The target is a CBS domain-containing protein from an Armatimonadota bacterium, with this sequence: MQVREIMTPDPVACTPEDRVVTAAKIMRERDCGAVPVVDSQDSRRVWGILTDRDIVLRVVARERDCLSTTVGECMTPDVFTVRPTDDVADVVQLMERQQIRRVPVVEEGDLLVGIVATADQARRLHDDQVVAELFEDVSAPEPVAIGAGGQ

The starting design is a 71-residue minibinder: SPFTMADVENERDFRRLRMISFRRYRRAYRRALRENGGFLSEEQPEELFDEHLERNERLKEEFREKMERRQ

Structure prediction before any mutation:
């Protein structure tokens, strides 16, 4: 089974020039703790990730103005990525080993084409079975996809 | 020759300079990962970030001063 079969295509991303508040709103609306950061919405080359922890530790705890602080001023500039042709079993193992809950899926040149999330994956499988039974509890996933350091 | 604050005449030029600064941060982060076998020490992520923050704050101050001189 390939990653492209289970990924969410065309995921919401932000750019380094976006305000951190824009990224925080994405996190709230998508119920997630991390947003992929791309160089621009036109090219969508992945440059890193912004996490809720980045916002807390690098903006709020440093008493910076969250209304004017940009994503590029606080983001983590690296992130683990996978390819659409990667085997799902290998990606699940990577996510478990690195304690990553969201992994960007990229094509040649780090082009963002999708995202795999442990919670989204479980919900897709559960939605097929849950339509029939509605009996399995899928807990909130933790933590999210981040570069080395993963915290 | 590299693009620097001397080349900055407006906000678009300053955005270009900030992106160069961000790419420098990203490159330093990835280099540290390679030099440490794919891992960073407990302090390295914060040290790399602090250097990036300090550089950006200097760039913002320099830009503000340059634009004030033009007004």

Two binder helices cover the site. The first lies against the target's strand residue W47 and loop residues P16, E17 and M75 through D78. The second faces a largely charged patch of the target: R58, R62 and G72 through C74 in helices, and R64 in a loop.

All structures and outcomes here are computed predictions, with no affinity measurements behind them. Each design is built on, and compared with, the best so far, called the reference.

## Serine at 29

The binder's Y29, in the first helix, rests on the target's P77 and D78. Where does Y29->S stand relative to the reference?

Behind it in predicted binding. Serine reaches P77 but not D78, and nearby binder residues rearrange their contacts. It is probably too small to cover this loop as the ring does.

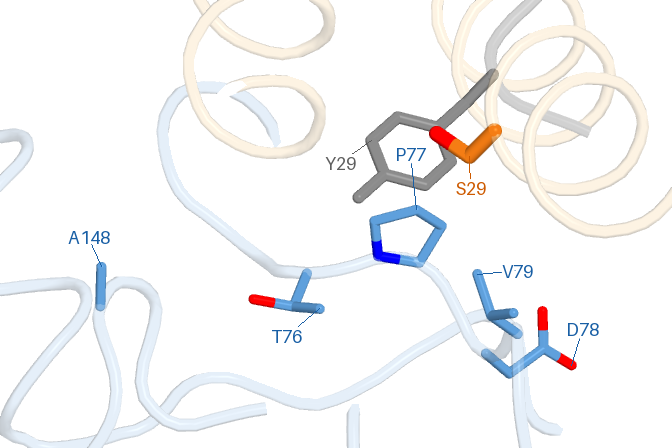
Y29->S near the target's P77 and D78, with the old side chain gray, the new one orange and target residues blue. Here and below, any dashes link polar atoms that lie close in one sampled model; a bond that most other predictions lack is treated as absent in the text.

## Histidine at 29

Y29->H puts a different ring where tyrosine meets the target's P77 and D78. How would you describe its impact on binding?

Negative, by prediction, and no reliable pose emerges. Histidine is smaller and more polar, so both results here suggest that the loop favors tyrosine's broad face.

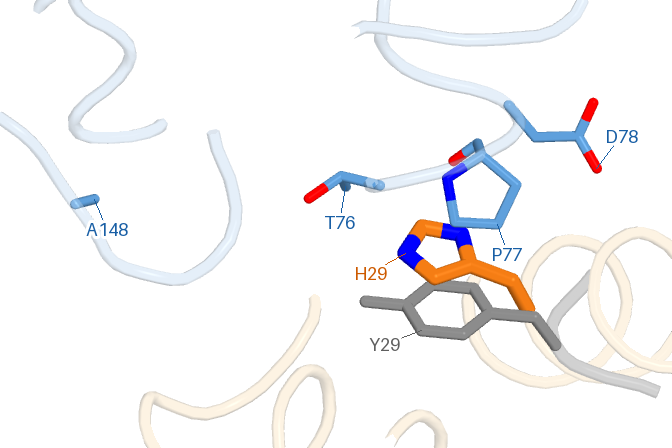
Y29->H beside the target's P77 and D78.

## Aspartate at 46

The binder's E46, in the second helix, forms a salt bridge with the target's R62. Would E46->D compromise the binder's hold?

Unlikely; the predicted hold stays about the same, and the reference is retained. The shorter acid makes no lasting contact with the target, so this bridge appears dispensable.

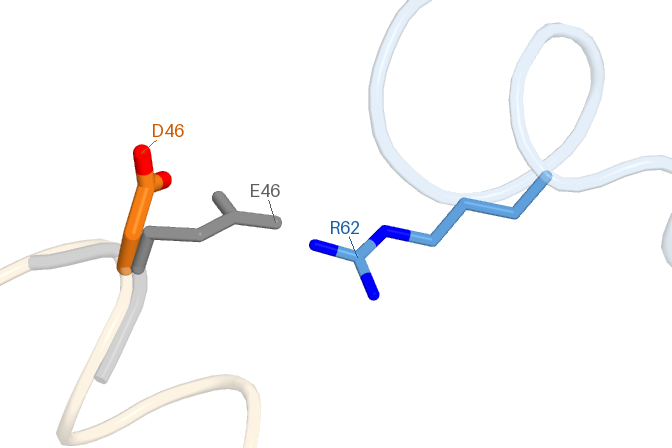
E46->D with the target's R62.

## Arginine at 50

One turn along, the binder's D50 also pairs with the target's R62. Does D50->R undermine what the reference does well?

No, it builds on it: predicted binding improves, and this becomes the reference. Yet R50 finds no steady partner and brings a positive charge near R62. The binder's F22 leaves the target's W47, M75 and P77 for E73, which the binder's H52 now also touches. These contacts do not clearly explain the gain.

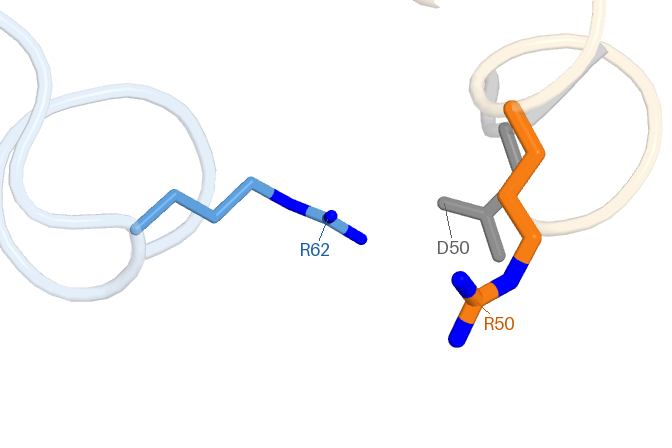
D50->R with the target's R62.

## Leucine at 25

In the first helix, the binder's Y25 packs against the target's P77 and hydrogen-bonds to its R58 and M75 backbone. What consequence does Y25->L have?

Predicted binding becomes much weaker, and the binder cannot be placed with confidence. Leucine is hydrophobic but has neither ring nor hydroxyl, and losing those hydrogen bonds is a likely cause.

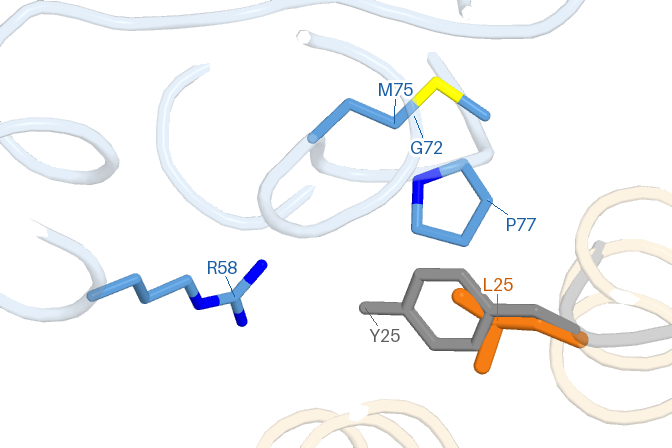
Y25->L laid onto the reference's pose, near the target's R58, M75 and P77.

## Lysine at 56

The binder's N56, in the second helix, lies against the target's E73. Where does N56->K stand against the reference?

Far behind in predicted binding, with no trustworthy pose. Lysine could in principle pair with E73, but the target's R64 is also close. A long, positive side chain may be crowded or repelled here.

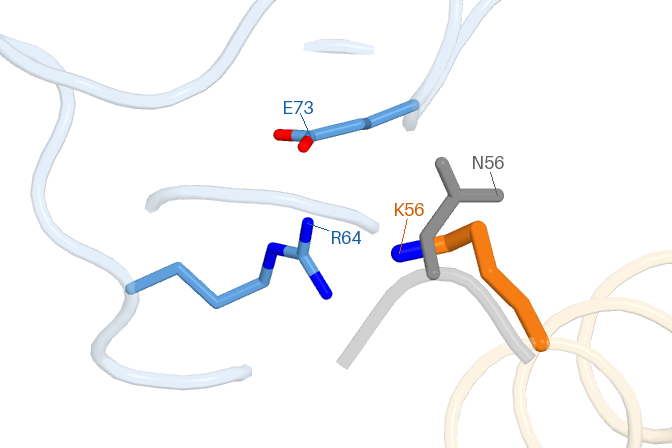
N56->K near the target's R64 and E73.

## Tyrosine at 49

The binder's F49, in the second helix, packs against the target's R58 and R62. What is the impact of F49->Y?

Strongly negative, according to the prediction. Tyrosine keeps both contacts, adds the target's C74 and hydrogen-bonds to its E73 backbone. Meanwhile, the binder's F22 shifts and its L53 loses the target's R64. Accommodating a polar group may disturb the fit, though the local contacts alone would not suggest such a drop.

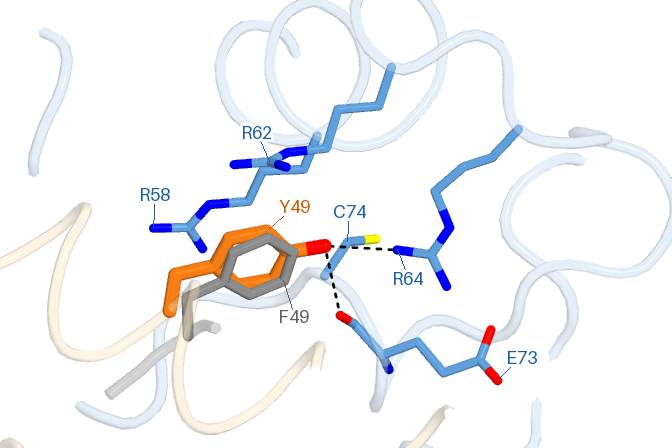
F49->Y among the target's R58, R62, E73 and C74.

## Leucine at 49

F49->L puts a branched hydrocarbon where the ring meets the target's R58 and R62. Would it compromise the hold?

Yes, the predicted hold loosens. Leucine touches only R58, and the binder's L53 loses R62 as well. A flat, nonpolar ring probably spans the two arginines better.

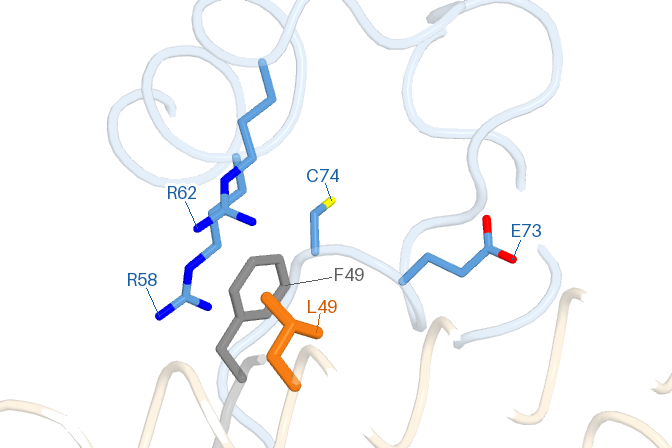
F49->L with the target's R58 and R62.

## Leucine at 56

N56->L replaces the amide that touches the target's E73 with a nonpolar group of similar size. Does it undermine the reference?

Yes, severely, in the prediction. Leucine still meets E73, but the binder's H52 no longer does. Taken with lysine, this suggests a preference for a compact, neutral, polar side chain beside that acid.

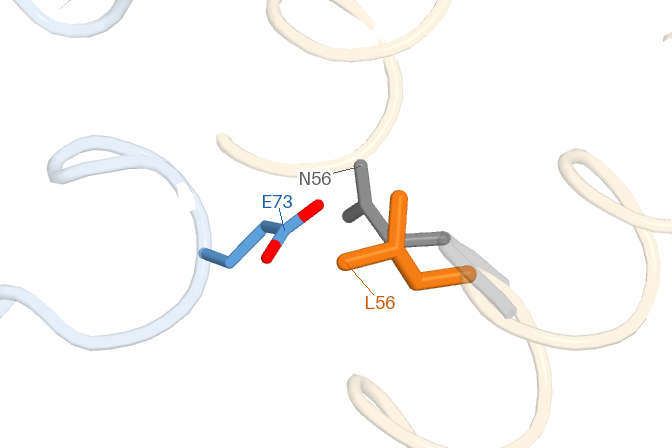
N56->L beside the target's E73.

## Tryptophan at 46

The binder's E46 still forms its salt bridge with the target's R62. What consequence does E46->W have?

Binding is predicted to become much weaker, and no dependable pose is found. Since aspartate gives up the bridge at no apparent cost, the likelier problem is tryptophan's bulk or the removal of a negative charge near the target's arginines.

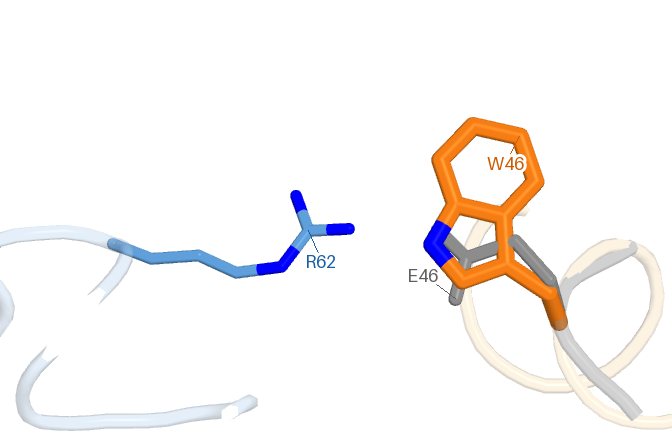
E46->W laid onto the reference's pose, near the target's R62.

## Tryptophan at 25

Y25->W enlarges the ring that sits on the target's P77 and hydrogen-bonds to its R58 and M75 backbone. Where does this design stand?

Far behind the reference in predicted binding. Tryptophan packs against M75 and P77 but makes neither hydrogen bond. Being aromatic seems insufficient, which points to the placement of tyrosine's hydroxyl.

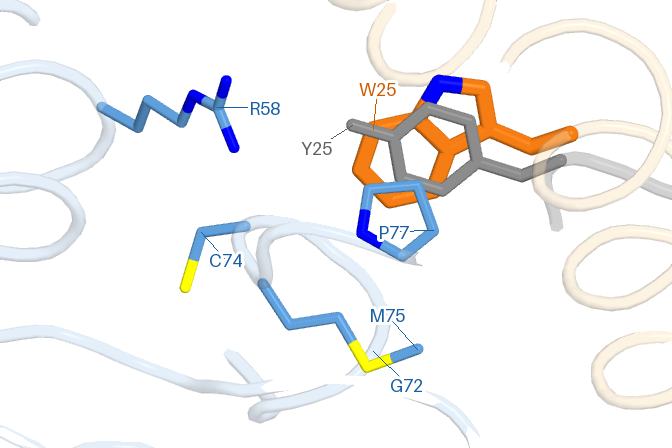
Y25->W among the target's R58, M75 and P77.

## Asparagine at 19

The binder's M19, in the first helix, contacts the target's P16, E17 and W47. How would you describe the impact of M19->N?

Most likely negative for predicted binding. Asparagine only grazes E17 and loses the other two. Proline and tryptophan offer nonpolar surfaces, which a long, flexible methionine presumably fits better than a short amide.

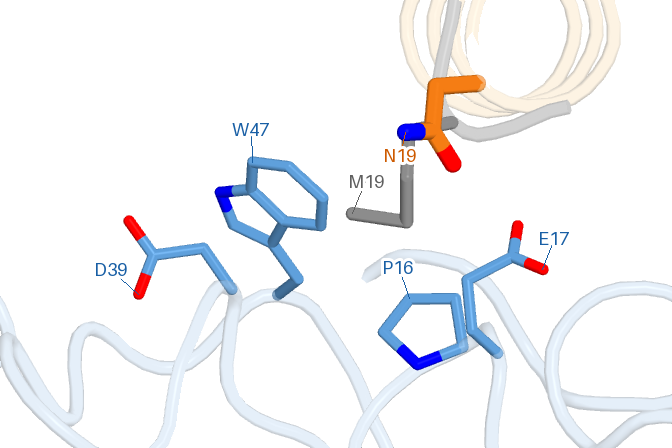
M19->N near the target's P16, E17 and W47.

## Positions 23, 25 and 46

The binder's R23 lies on the target's W47, its Y25 engages the target's R58, M75 and P77, and its E46 pairs with the target's R62. Would R23->I/Y25->H/E46->P compromise the hold?

Yes, the predicted hold is far weaker, and the pose is uncertain. Losing Y25 fits the earlier results, but proline can also disrupt a helix, and isoleucine cannot stack on tryptophan as arginine can. No single substitution can be blamed.

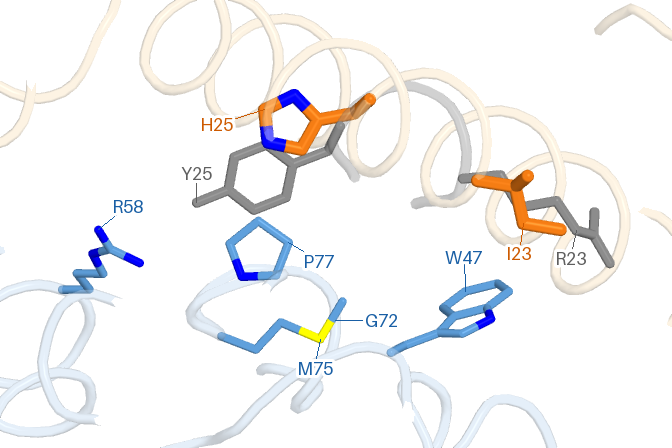
Y25->H and R23->I laid onto the reference's pose, near the target's W47, R58, M75 and P77.

## Methionine at 18

The binder's R18, in the first helix, only brushes the target's T70 and E73. Does R18->M undermine the reference?

No, it is predicted to bind better and becomes the reference, with R50 carried along. Methionine settles against E73, while the binder's F22 returns to the target's W47, M75 and P77. A nonpolar chain may suit the hydrocarbon part of E73 better than a loosely engaged arginine does.

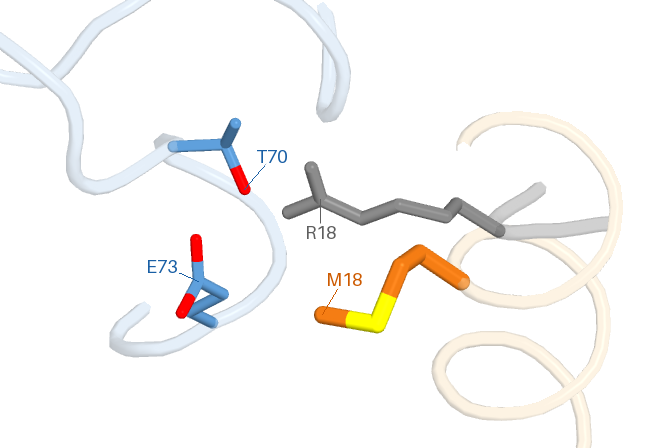
R18->M near the target's T70 and E73.

## Positions 45, 50 and 53

Along the binder's second helix, P45 skims the target's R58, R50 sits near the like-charged R62 of the target, and L53 packs against the target's R62 and R64. What consequence does P45->E/R50->D/L53->F have?

Predicted binding becomes stronger, and this design, which keeps M18, is the new reference. E45 forms a salt bridge with R58, the restored D50 pairs with R62, and F53 lies against R62 and R64. Two acids and a ring plausibly complement this arginine-rich patch, but their contributions cannot be separated. Given the earlier gain with arginine, the best charge at 50 remains unsettled.

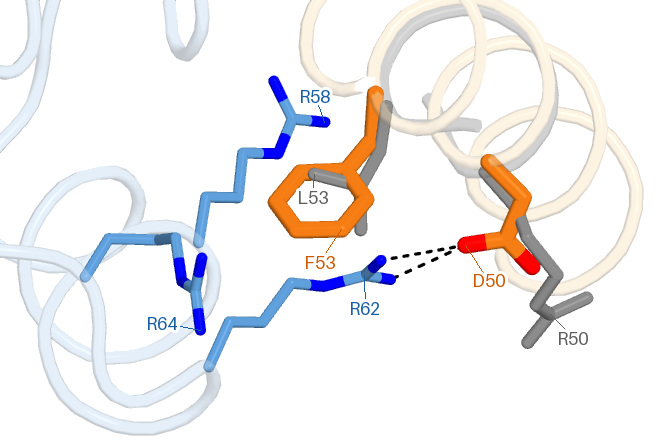
L53->F and R50->D with the target's R58, R62 and R64.

## Asparagine at 52

The binder's H52, in the second helix, hydrogen-bonds to the target's G72 backbone and packs against its E73. Where does H52->N stand?

Behind the reference in predicted binding. Asparagine loses the hydrogen bond and scarcely reaches E73. Histidine's ring probably provides both the reach and the surface needed here.

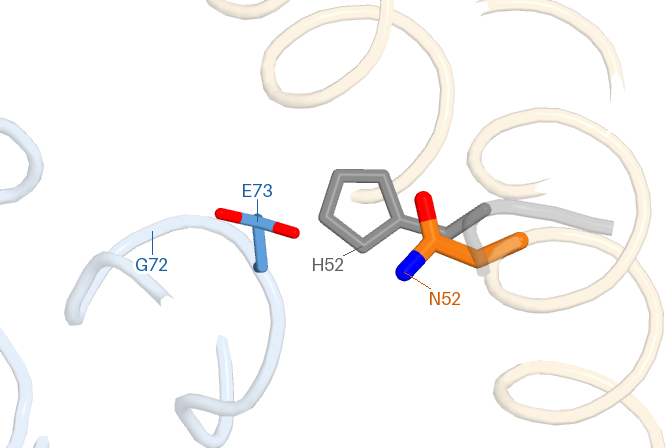
H52->N beside the target's G72 and E73.

## Asparagine at 11

The binder's E11, in the first helix, has no stable contact with the target. What is the impact of E11->N?

The predicted effect is negative, although N11 has no stable contact either. The binder's N10 gains a hydrogen bond to the target's R19, and its F22 and K60 lose packing against the target's E73. The cause is unclear; asparagine's weaker tendency to form a helix is one possibility.

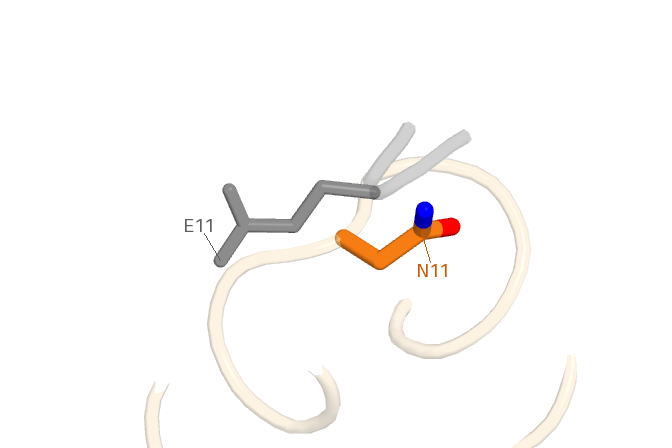
E11->N, with no target residue close enough to be drawn.

## Positions 30, 49 and 53

The binder's R30 forms a salt bridge with the target's D78. Its F49 packs against the target's R58, R62 and C74, and its F53 against the target's R62 and R64. Would R30->K/F49->N/F53->Y compromise the hold?

Yes, it is expected to weaken. K30 touches D78 without the bridge. N49 keeps R58 and hydrogen-bonds to the target's R64 and E73 backbone, while Y53 lies against R64 and E73. Neither covers R62 any longer. The new hydrogen bonds apparently do not repay these losses, though no substitution is tested alone.

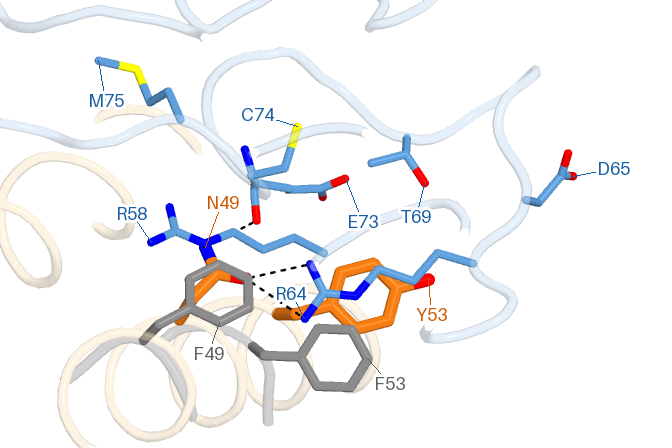
F49->N and F53->Y near the target's R58, R64, E73 and C74.

## Positions 6, 15 and 56

The binder's A6, in a loop, has no steady target contact. Its R15 pairs with the target's E17, and its N56 now only grazes the target's E73. Does A6->D/R15->E/N56->T undermine the reference?

No, it keeps pace in predicted binding, and the reference stays. D6 remains unengaged, E15 puts a like charge near E17, and T56 hydrogen-bonds to the target's R64. A gain may offset a loss, or each change may matter little.

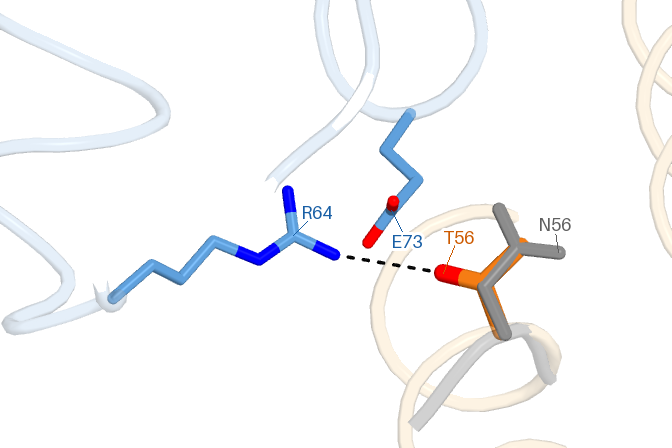
N56->T near the target's R64 and E73.

## What this target wants

The best design carries R18->M/P45->E/L53->F, with position 50 back at its original aspartate. It is predicted to bind far better than the start, and its interface is modelled with confidence.

Its sequence is: SPFTMADVENERDFRRLMMISFRRYRRAYRRALRENGGFLSEEQEEELFDEHFERNERLKEEFREKMERRQ

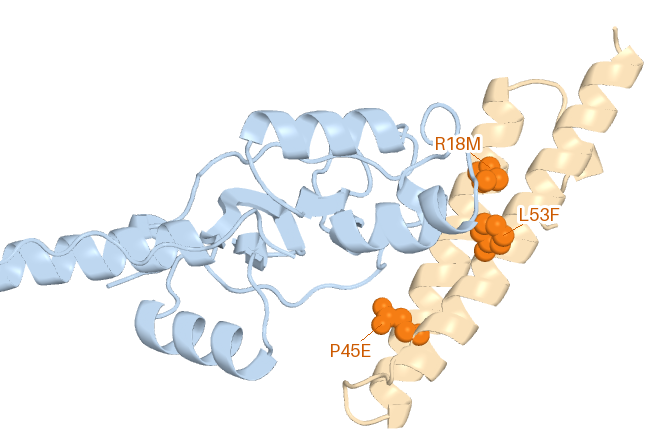
The final complex, with the target pale blue, the binder pale orange and side chains that differ from the start as orange spheres.

On the binder's first helix, the predictions favor methionines at 18 and 19, against the target's E73 and its P16 and W47 respectively, and tyrosines at 25 and 29 over the target's P77 loop. Y25, which hydrogen-bonds to the target's backbone, is especially sensitive. The binder's R23 and R26 rest on the target's W47, and its R30 pairs with the target's D78, but none is tested alone. The binder's F22 switches partners in both better and worse designs, so its position is a poor guide.

On the second helix, the predictions favor phenylalanine at 49 against the target's arginines, histidine at 52 reaching the target's G72 backbone, and a small, neutral, polar residue at 56. The binder's E45, D50 and F53 are favored as a group facing the target's R58, R62 and R64.

The predictions argue against replacing Y25, shrinking M19, Y29 or H52, adding a hydroxyl at 49, placing tryptophan at 46, or putting lysine or leucine at 56. Even E11, away from the site, is best kept. Across these designs, well-fitted packing and the existing backbone hydrogen bonds appear to matter more than any single salt bridge.